The binder, an antibody Fv, covered a largely helical, arginine-rich surface of an OsmC-like protein from Actinomycetaceae. Every structure and binding effect described here was computed, not measured.

Target sequence: MAQLSARRIGHLHFTAVNDRGASVEIGKGPEQFTPGELMQLAVAGCQALSADSRFEQALGEDYHATFTVSADANREENRFTAFHTALEVEFADMPEEARAALLGRVDRAIERACTVGRTLDHPAPHNLEIRDAAGN

Starting design: VH: QVQLVQSGAEVKKPGASVKVSCKGSGYTFTDSFIHWVRQAPGQRLEWIGEIRPFNGKAKYNQKFKGRVTLTVDISASTAYMELSSLRSEDTAVYYCAREIIGKGYGLDIWGQGTLVTVSS VL: DVVMTQSPLSLPVTPGEPASISCRSSQSLVDDELGIPLNWYLQKPGQSPQLLIYGASKRASGVPDRFSGSGSGTDFTLKISRVEAEDVGVYYCMQGEQVPYTFGQGTKVEIK

Folding the sequences together gives this model.
Amino acid sequence: MAQLSARRIGHLHFTAVNDRGASVEIGKGPEQFTPGELMQLAVAGCQALSADSRFEQALGEDYHATFTVSADANREENRFTAFHTALEVEFADMPEEARAALLGRVDRAIERACTVGRTLDHPAPHNLEIRDAAGN
Amino acid sequence: QVQLVQSGAEVKKPGASVKVSCKGSGYTFTDSFIHWVRQAPGQRLEWIGEIRPFNGKAKYNQKFKGRVTLTVDISASTAYMELSSLRSEDTAVYYCAREIIGKGYGLDIWGQGTLVTVSS
Amino acid sequence: DVVMTQSPLSLPVTPGEPASISCRSSQSLVDDELGIPLNWYLQKPGQSPQLLIYGASKRASGVPDRFSGSGSGTDFTLKISRVEAEDVGVYYCMQGEQVPYTFGQGTKVEIK
């Protein structure tokens, strides 16, 4: 996987970039996403993207969908305990039986394709190394 | 070495039940789906169902209409298939097979098969 | 159910020659980041099936380069560029798009 990078811009503020021209502002201030908000968007975005091909195939490349995401937290332990994604899709005139079949295929695809969901299902270690930027 | 090892052959009478075990080794059991597939003499492969060991969620071929139950024992890295109300047409070799989640939908490791014979 | 139709059902071959097996699904199989849920298996006489191709075109670990898969939508093909004696057995395609997952009838490949 390509390495992501970020530069400190100021007080409690980093600008992160990828190698495809995208950027995100990380922090707690205006126009910034907190790490917790990015985690929630990663969960819901992964689910939505894993579903996209089947909704597109069944409903057309211009199909309409939105999502919302929230999380439950244990404040004493300072951690999330659950994530809640609502993916709203316009099914138009699709018969109920066809809709149910499509939703089954989507569920199967999400279970197999969503890396973020699978990572939440299996604890991954996370480490930090602090180095001198000058190499000394 | 990744492998799935199944329980031995069974001979049953019509109306009985059979429970076949499938023990996985050499990999993280919860990183997979376990599928069950059977093959009657001279017939094509027929999918019975799948179970995700991580959460115990199973999906079934409706052909079996509640006669099949898939379960797992995570601590033993073992999946089970129980087929009830046996009929002579249930005589087949029953396979378990692994699908590694995130690796393209393939059943990459198969058990050796368990012959279940149903005769009066 | 999604119906998987293979042709031919019997394929006698001469060693060293190419072979081709067709698989057609009654519904389109959707391509995603994991690939198309269309797999090929070989069942040698007296053995369990073994995975040859997954994602319609990707070779499973240990499968020789002479095996290749292609196709999309409803039409899929398995090719053996140069058949060897060890390739005899029954070849099955399988769709993993929709429950119940289903197999083709099988293509029996044998040396003539």
């Amino acid at each position: 996987m390509a390495q992501l990078s970020a530069r400190r811009i100021g007080h409690l503020h980093f600008t992160a970039v990828n190698d495809r021209g995208a950027s995100v502002e990380i922090g707690k201030g205006p126009e910034q996403f907190t790490p917790g908000e990015l985690m929630q968007l990663a969960v819901a975005g992964c689910q939505a993207l894993s579903a996209d091909s089947r909704f597109e195939q069944a409903l057309g490349e211009d199909y309409h969908a939105t999502f919302t995401v929230s999380a439950d937290a244990n404040r004493e332990e300072n951690r999330f305990t659950a994530f809640h994604t609502a993916l709203e899709v316009e099914f138009a005139d699709m018969p109920e039986e066809a809709r149910a079949a499509l939703l089954g295929r989507v569920d199967r695809a999400i279970e197999r394709a969503c890396t973020v969901g699978r990572t939440l299902d299996h604890p991954a270690p996370h480490n930090l190394e602090i180095r001198d930027a000058a190499g000394n | 070495q990744v492998q799935l090892v199944q329980s031995g052959a069974e001979v049953k009478k019509p109306g009985a039940s059979v429970k076949v075990s499938c023990k996985g080794s050499g990999y993280t059991f919860t990183d997979s789906f376990i599928h069950w597939v059977r093959q009657a003499p001279g017939q094509r492969l027929e999918w019975i169902g799948e179970i995700r060991p991580f959460n115990g969620k199973a999906k079934y071929n409706q052909k079996f209409k509640g006669r099949v139950t898939l379960t797992v024992d995570i601590s033993a890295s073992t999946a089970y298939m129980e087929l009830s109300s046996l009929r002579s047409e249930d005589t087949a070799v029953y396979y378990c097979a692994r699908e590694i989640i995130g690796k393209g939908y393939g059943l990459d490791i198969w058990g050796q098969g368990t012959l279940v014979t149903v005769s009066s | 159910d999604v119906v998987m139709t293979q042709s031919p059902l019997s394929l006698p071959v001469t060693p060293g020659e190419p072979a081709s097996i067709s698989c057609r699904s009654s519904q389109s199989l959707v391509d995603d980041e994991l690939g198309i849920p269309l797999n090929w298996y070989l069942q040698k006489p007296g053995q369990s099936p073994q995975l040859l191709i997954y994602g319609a075109s990707k070779r499973a670990s240990g499968v020789p380069d002479r095996f290749s898969g292609s196709g999309s939508g409803t039409d899929f093909t398995l090719k053996i560029s140069r058949v060897e004696a060890e390739d005899v057995g029954v070849y099955y395609c399988m769709q993993g798009e929709q429950v119940p997952y289903t197999f083709g009838q099988g293509t029996k490949v044998e040396i003539k």

Residues were numbered sequentially along each chain, with binder residues marked VH or VL. In the starting model, VL lay over target S53, R54, Q57, R105, R108 and A113, while VH covered target D107, E111, R118, D121 and H122. Both chains met at target R112. This design was the first baseline.

## Variant 1

VH I101Y + VL S28Y improved predicted binding and became the baseline. In CDR-H3, the isoleucine had rested against target R112 and R118, with a backbone hydrogen bond to R118; the tyrosine kept only the R118 packing. In CDR-L1, the serine had just grazed target Q57, whereas the larger tyrosine lay against it. VH R52 also gained packing with target E111. Aromatic rings may have suited these long polar side chains, but neither substitution was tested alone.

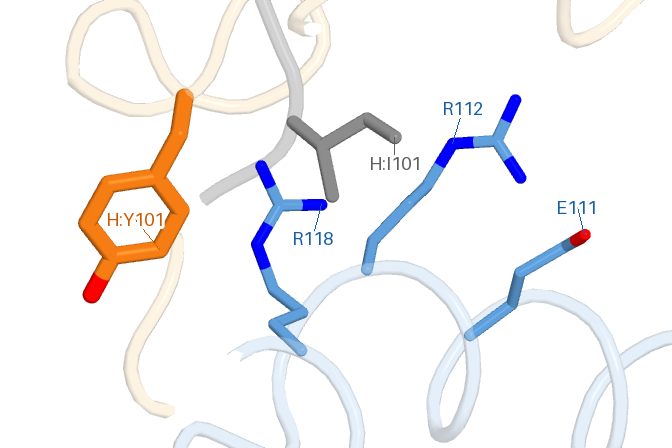
VH I101Y near target E111, R112 and R118, with the old side chain gray, the new one orange and target residues blue. These views use one predicted model apiece and draw its polar contacts as dashes; only those that persist from model to model count as bonds in the text.

## Variant 2

Relative to the baseline, VH F54K + VH E99N + VL E97D was predicted to bind far worse. VH F54 had leaned on target D121, VH E99 had formed a salt bridge with target R112, and VL E97 had bridged target R54 and R105. The variant could not be placed reliably, so its contacts were unknown. Neutralizing one acid and shortening another may have weakened the hold on these arginines.

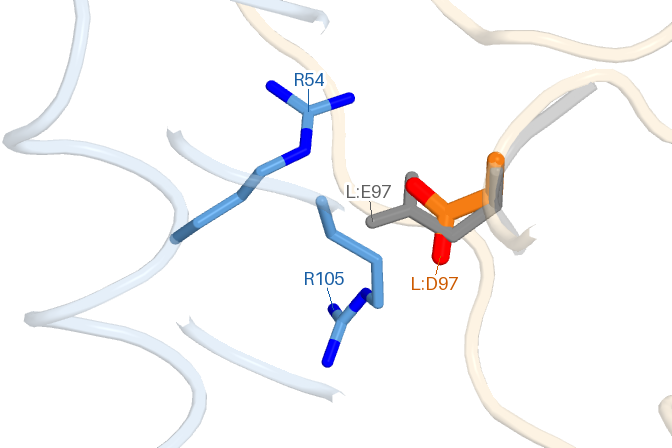
VL E97D with target R54 and R105, the variant overlaid on the earlier design's pose.

## Variant 3

The VH K59L + VL D32M + VL L34Y variant bound the target worse in the model. The leucine kept the lysine's packing against target R108 but lost its salt bridge to D107. The methionine traded the aspartate's bridge to target R54 for contact with A109, while VL Y34 preserved packing against target R112 and A113. Elsewhere, some packing disappeared and VH Y101 gained a hydrogen bond to target T115. Nonpolar contacts apparently compensated poorly for lost charge pairs.

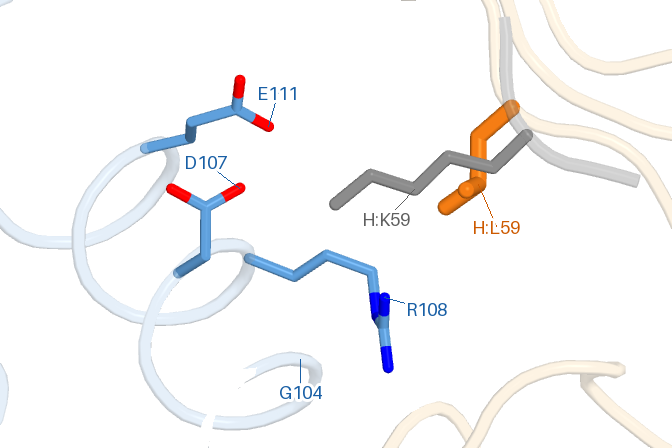
VH K59L with target G104, D107, R108 and E111.

## Variant 4

With VH R52N + VH Y101D + VL L34Y, predicted binding deteriorated sharply, and no dependable pose emerged. In the baseline, VH R52 had paired with target E111 and D121, VH Y101 had rested on target R118, and VL L34 had covered target R112 and A113. A short, neutral asparagine could not reproduce the arginine's salt bridges, one plausible contributor to the decline.

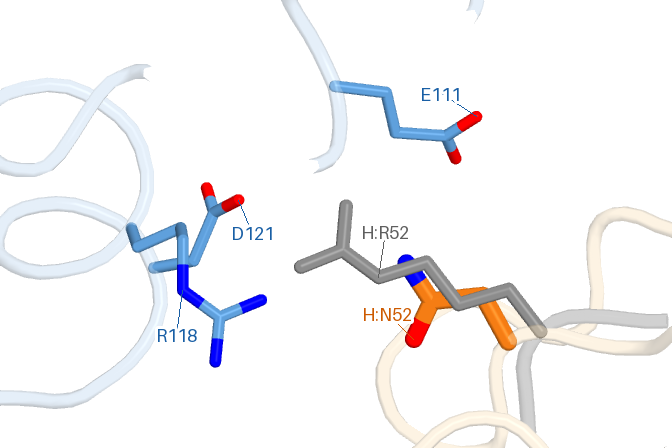
VH R52N with target E111, R118 and D121.

## Variant 5

Compared with the baseline, VH F33Y + VL E97N was expected to bind far worse. The phenylalanine had lain against target E111 and R112, and the glutamate had paired with target R54 and R105. The new complex was too uncertain to interpret. Removing a negative charge beside these arginines was a likely cost, although the added hydroxyl could also have mattered.

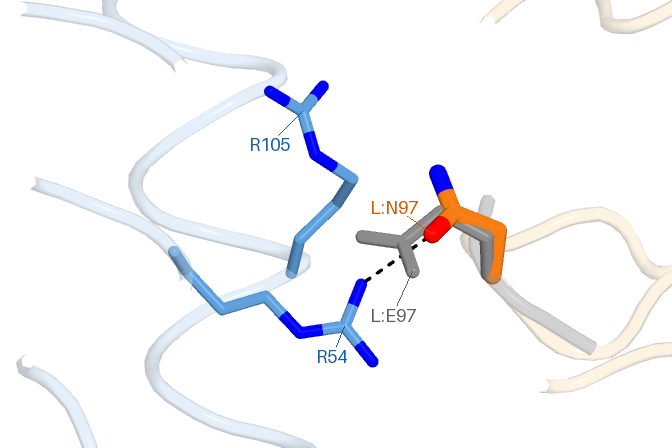
VL E97N with target R54 and R105.

## Variant 6

The VH F33Y + VH G106H + VL Y28S variant was modelled as a weaker binder. VH Y33 retained the ring's contacts with target E111 and R112 and added a hydrogen bond to E111. Neither residue at VH 106 engaged the target consistently. Restoring VL S28 gave up most of the contact with target Q57, which fitted a useful role for the tyrosine there without proving one.

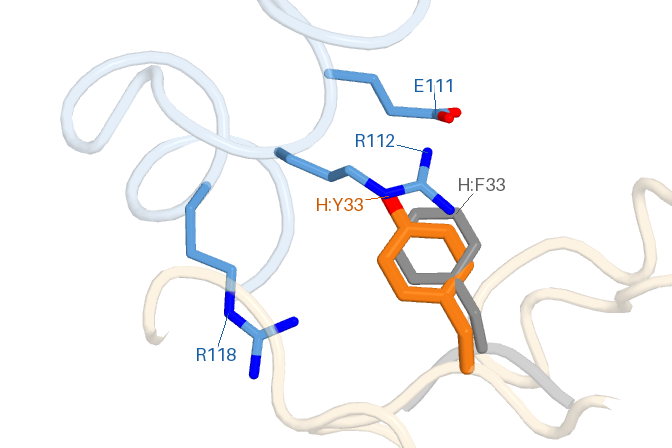
VH F33Y with target E111, R112 and R118.

## Variant 7

For VL Q27D + VL L34Q + VL P37Q, computed binding fell steeply. VL position 27 lost a marginal contact with target R105. VL Q34 kept the leucine's contact with target A113 but not R112, which VL Q37 now touched; the proline had only brushed target R54. Target R112 gained a hydrogen bond to the VL G96 backbone but lost its salt bridge with VH E50 and packing with VH F33 and VH E99. The substitutions thus seemed to disturb how this arginine sat between the chains.

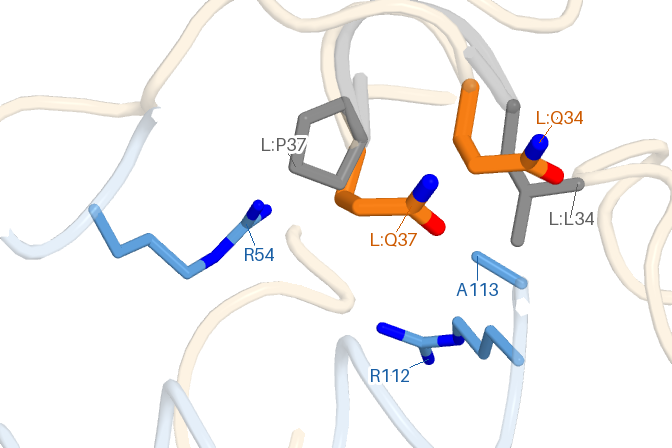
VL L34Q + VL P37Q with target R54, R112 and A113.

## Variant 8

Against the baseline, VL V30R + VL V99K was predicted to bind much worse. VL V30 had nestled against target S53, R54 and Q57, and VL V99 against target R108. No trustworthy arrangement was found for the variant. Replacing compact valines with long, positive side chains beside arginines probably brought repulsion and crowding.

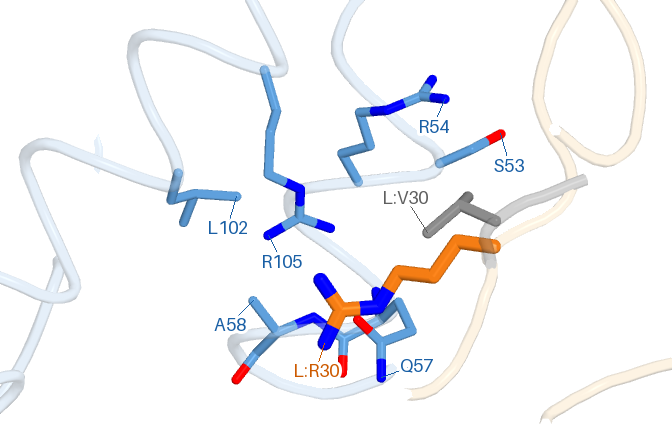
VL V30R, overlaid on the earlier design's pose, with target S53, R54, Q57, A58, L102 and R105.

## Variant 9

The VH Y105E variant was predicted to bind about as well as the baseline and was not carried forward. The tyrosine had packed against target R112, whereas the glutamate found no stable partner. VH E99 also lost packing with that arginine. Meanwhile, VH D31 gained a salt bridge to target R118, and VH Y101 touched target E111 and hydrogen-bonded to its backbone. These gains may have offset the losses.

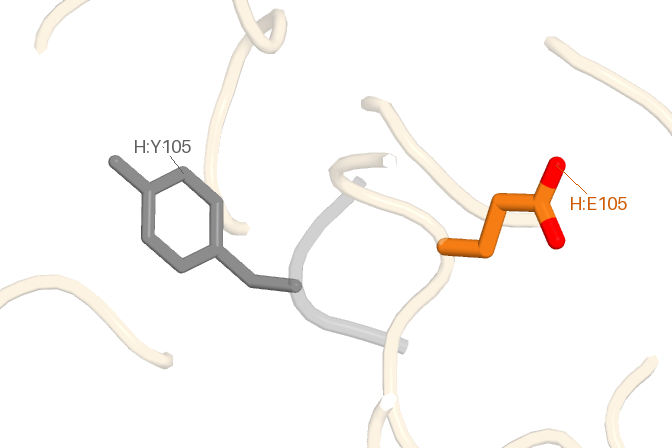
VH Y105E, with the old binder overlaid on the new pose and no target residue near enough to be drawn.

## Variant 10

With VH E99D + VL E33D + VL Y101R, predicted binding deteriorated greatly, leaving the pose unresolved. VH E99 had paired with target R112, VL E33 had touched target A113, and VL Y101 had packed against and hydrogen-bonded to target R108. The shorter acids may have lacked reach, and the new arginine may have repelled R108, but these effects could not be separated.

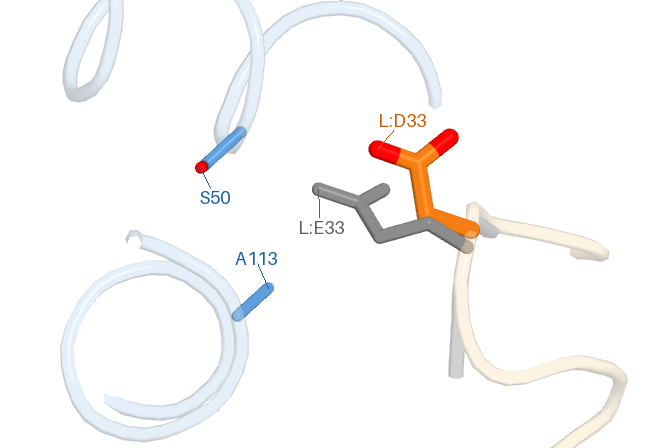
VL E33D with target S50 and A113, the variant overlaid on the earlier design's pose.

## Variant 11

Relative to the baseline, VL D32P alone was expected to bind far worse. The aspartate's salt bridge to target R54 vanished, and the proline merely skimmed target S53. VL V30 also lost contact with target R54, and VL E33 with target A113, although VL Q98 gained a hydrogen bond to target R105. Both the missing charge and proline's constraint on the CDR-L1 backbone could have contributed.

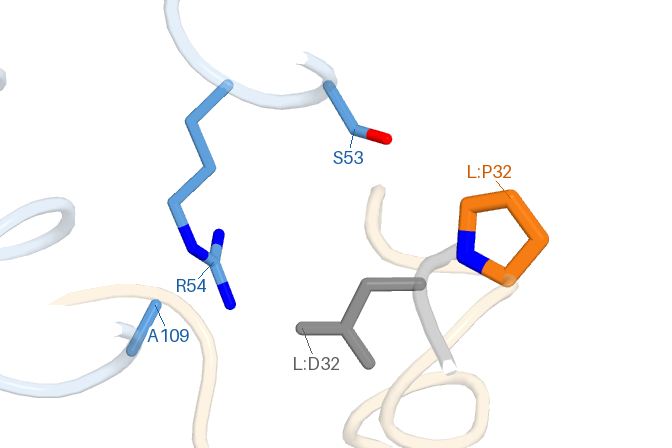
VL D32P with target S53, R54 and A109.

## Variant 12

The VL Y101D variant bound the target better in the model and became the baseline. In CDR-L3, the tyrosine's hydrogen bond and packing with target R108 gave way to a salt bridge with the same residue. Because this substitution stood alone, it suggested that R108 was better served by a carboxylate than by a neutral ring. That reading also fitted the poor result with arginine here in variant 10.

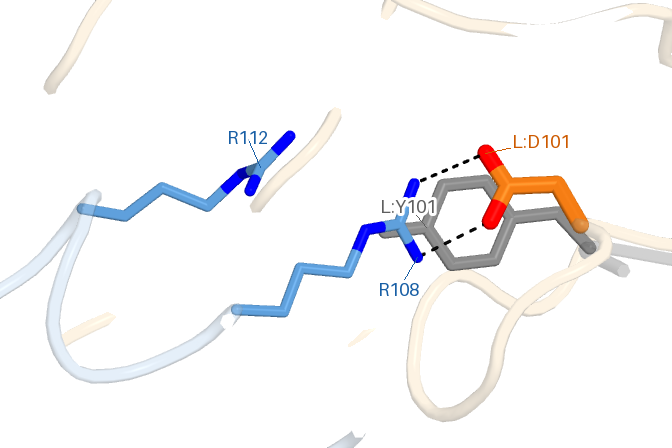
VL Y101D with target R108 and R112.

## Variant 13

For VL E97R, predicted binding worsened sharply. The glutamate had formed salt bridges with target R54 and R105; the arginine still packed against R105 but placed positive charge near both. VL V30 lost contact with target S53 and R54. New contacts from VH K59 to target R108 and VL Q98 to target R105 apparently could not make up for turning attraction into repulsion.

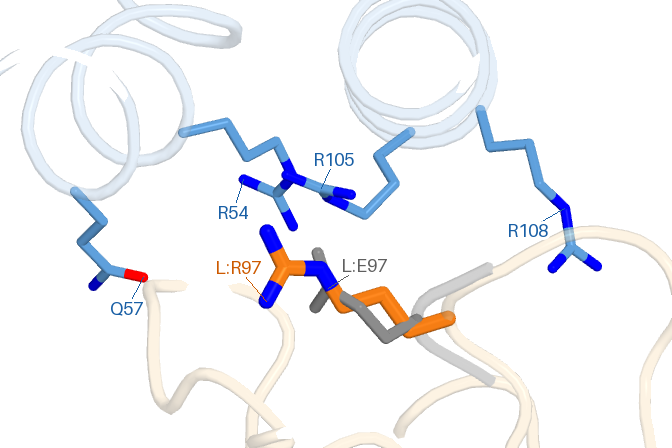
VL E97R with target R54, Q57, R105 and R108.

## Variant 14

Compared with the baseline, VH N55D + VH G106F + VL G96A was predicted to bind better, and all three substitutions were carried forward. Neither VH position had a persistent target contact before or after, and the alanine kept the glycine's backbone hydrogen bond to target R108. Direct contacts therefore did not explain the gain.

Elsewhere, target R118 gained a backbone hydrogen bond from VH T30 and a salt bridge from VH D31. VH R52 exchanged a bridge to target D121 for one to E111 and no longer lay near the like-charged R118, while VH E99 lost packing with target R112. An indirect adjustment of the loops was a possible explanation.

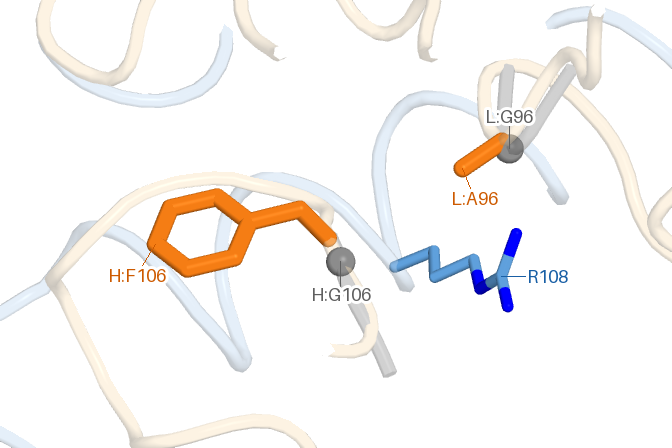
VL G96A + VH G106F with target R108.

## Variant 15

The VH Y101I + VL Y28S + VL E97D variant was computed to bind the target worse. The isoleucine touched target R112 as well as R118, and the serine replaced ring packing against target Q57 with hydrogen bonding. The aspartate kept the bridges to target R54 and R105 but lost the glutamate's packing against R105. The links from VH T30 to target R118 and from VH R52 to target E111 lost their hydrogen bond and salt bridge, respectively. Reduced packing may have contributed, though no substitution was isolated.

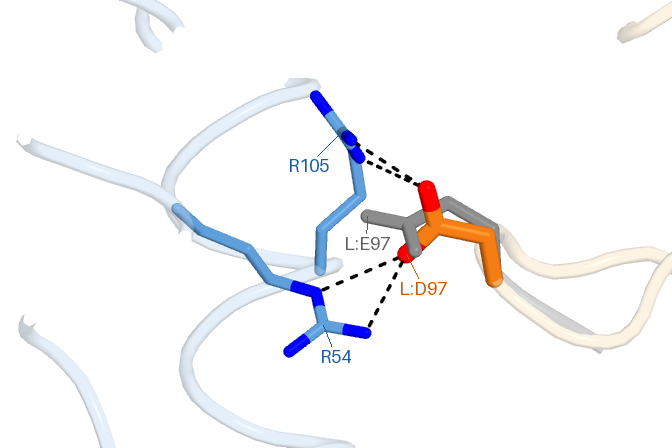
VL E97D with target R54 and R105.

## Variant 16

With VH Y101D + VH Y105Q, predicted binding declined. The aspartate replaced ring packing against target R118 with a salt bridge and a backbone hydrogen bond. The glutamine kept contact with target R112 and added hydrogen bonds to R108 and R112. However, VH T30 and VH D31 lost their bonds to target R118, so the new acid may have displaced existing partners.

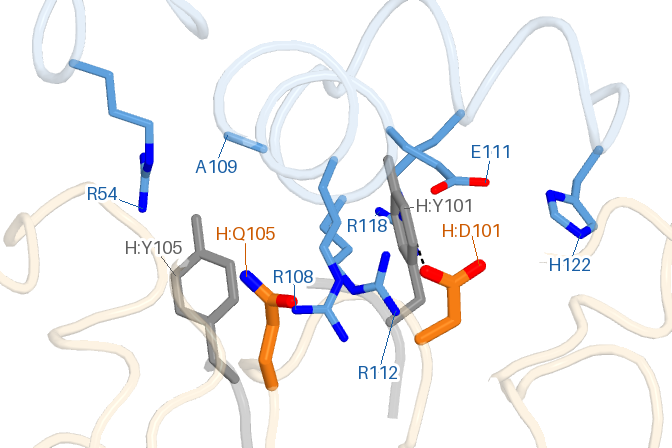
VH Y101D + VH Y105Q with target residues including R108, E111, R112 and R118.

## Final design

Variant 14 was the best overall, with a confidently modelled interface and far better predicted binding than the start. It carried VH N55D + I101Y + G106F and VL S28Y + G96A + Y101D.

Final sequences: VH: QVQLVQSGAEVKKPGASVKVSCKGSGYTFTDSFIHWVRQAPGQRLEWIGEIRPFDGKAKYNQKFKGRVTLTVDISASTAYMELSSLRSEDTAVYYCAREIYGKGYFLDIWGQGTLVTVSS VL: DVVMTQSPLSLPVTPGEPASISCRSSQYLVDDELGIPLNWYLQKPGQSPQLLIYGASKRASGVPDRFSGSGSGTDFTLKISRVEAEDVGVYYCMQAEQVPDTFGQGTKVEIK

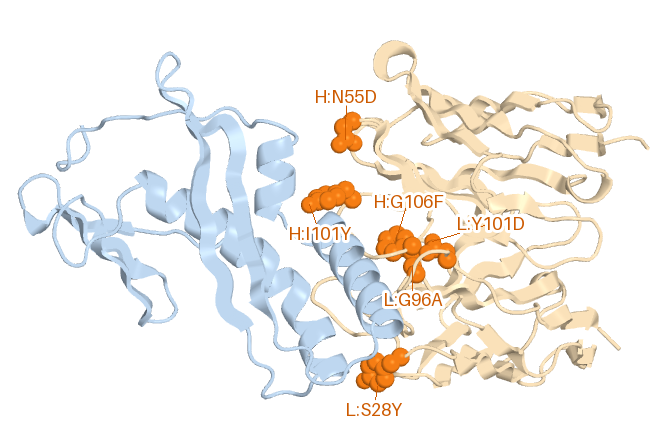
The final complex, with the target pale blue, the binder pale orange and side chains that differ from the start as orange spheres.

The predictions favored well-placed acids facing the target's arginines: VL D32 at R54, VL E97 at R54 and R105, and VL D101 at R108, each supported by a single substitution. VH E50 and VH E99 also paired with target R112, and VH D31 with target R118. The target's acidic D107 and E111 were met by a basic group of VH R52, K57 and K59.

Around these charges, the favored designs kept compact hydrophobic residues at VL 30 and 34 and aromatic rings at VL 28 and VH 33, 54 and 101, although that evidence came from combined substitutions. VH 105 tolerated glutamate. The predictions disfavored positive charge in the VL loops facing the arginines, proline at VL 32, and combinations that shortened or neutralized paired acids or added an acid where the target arginine already had partners.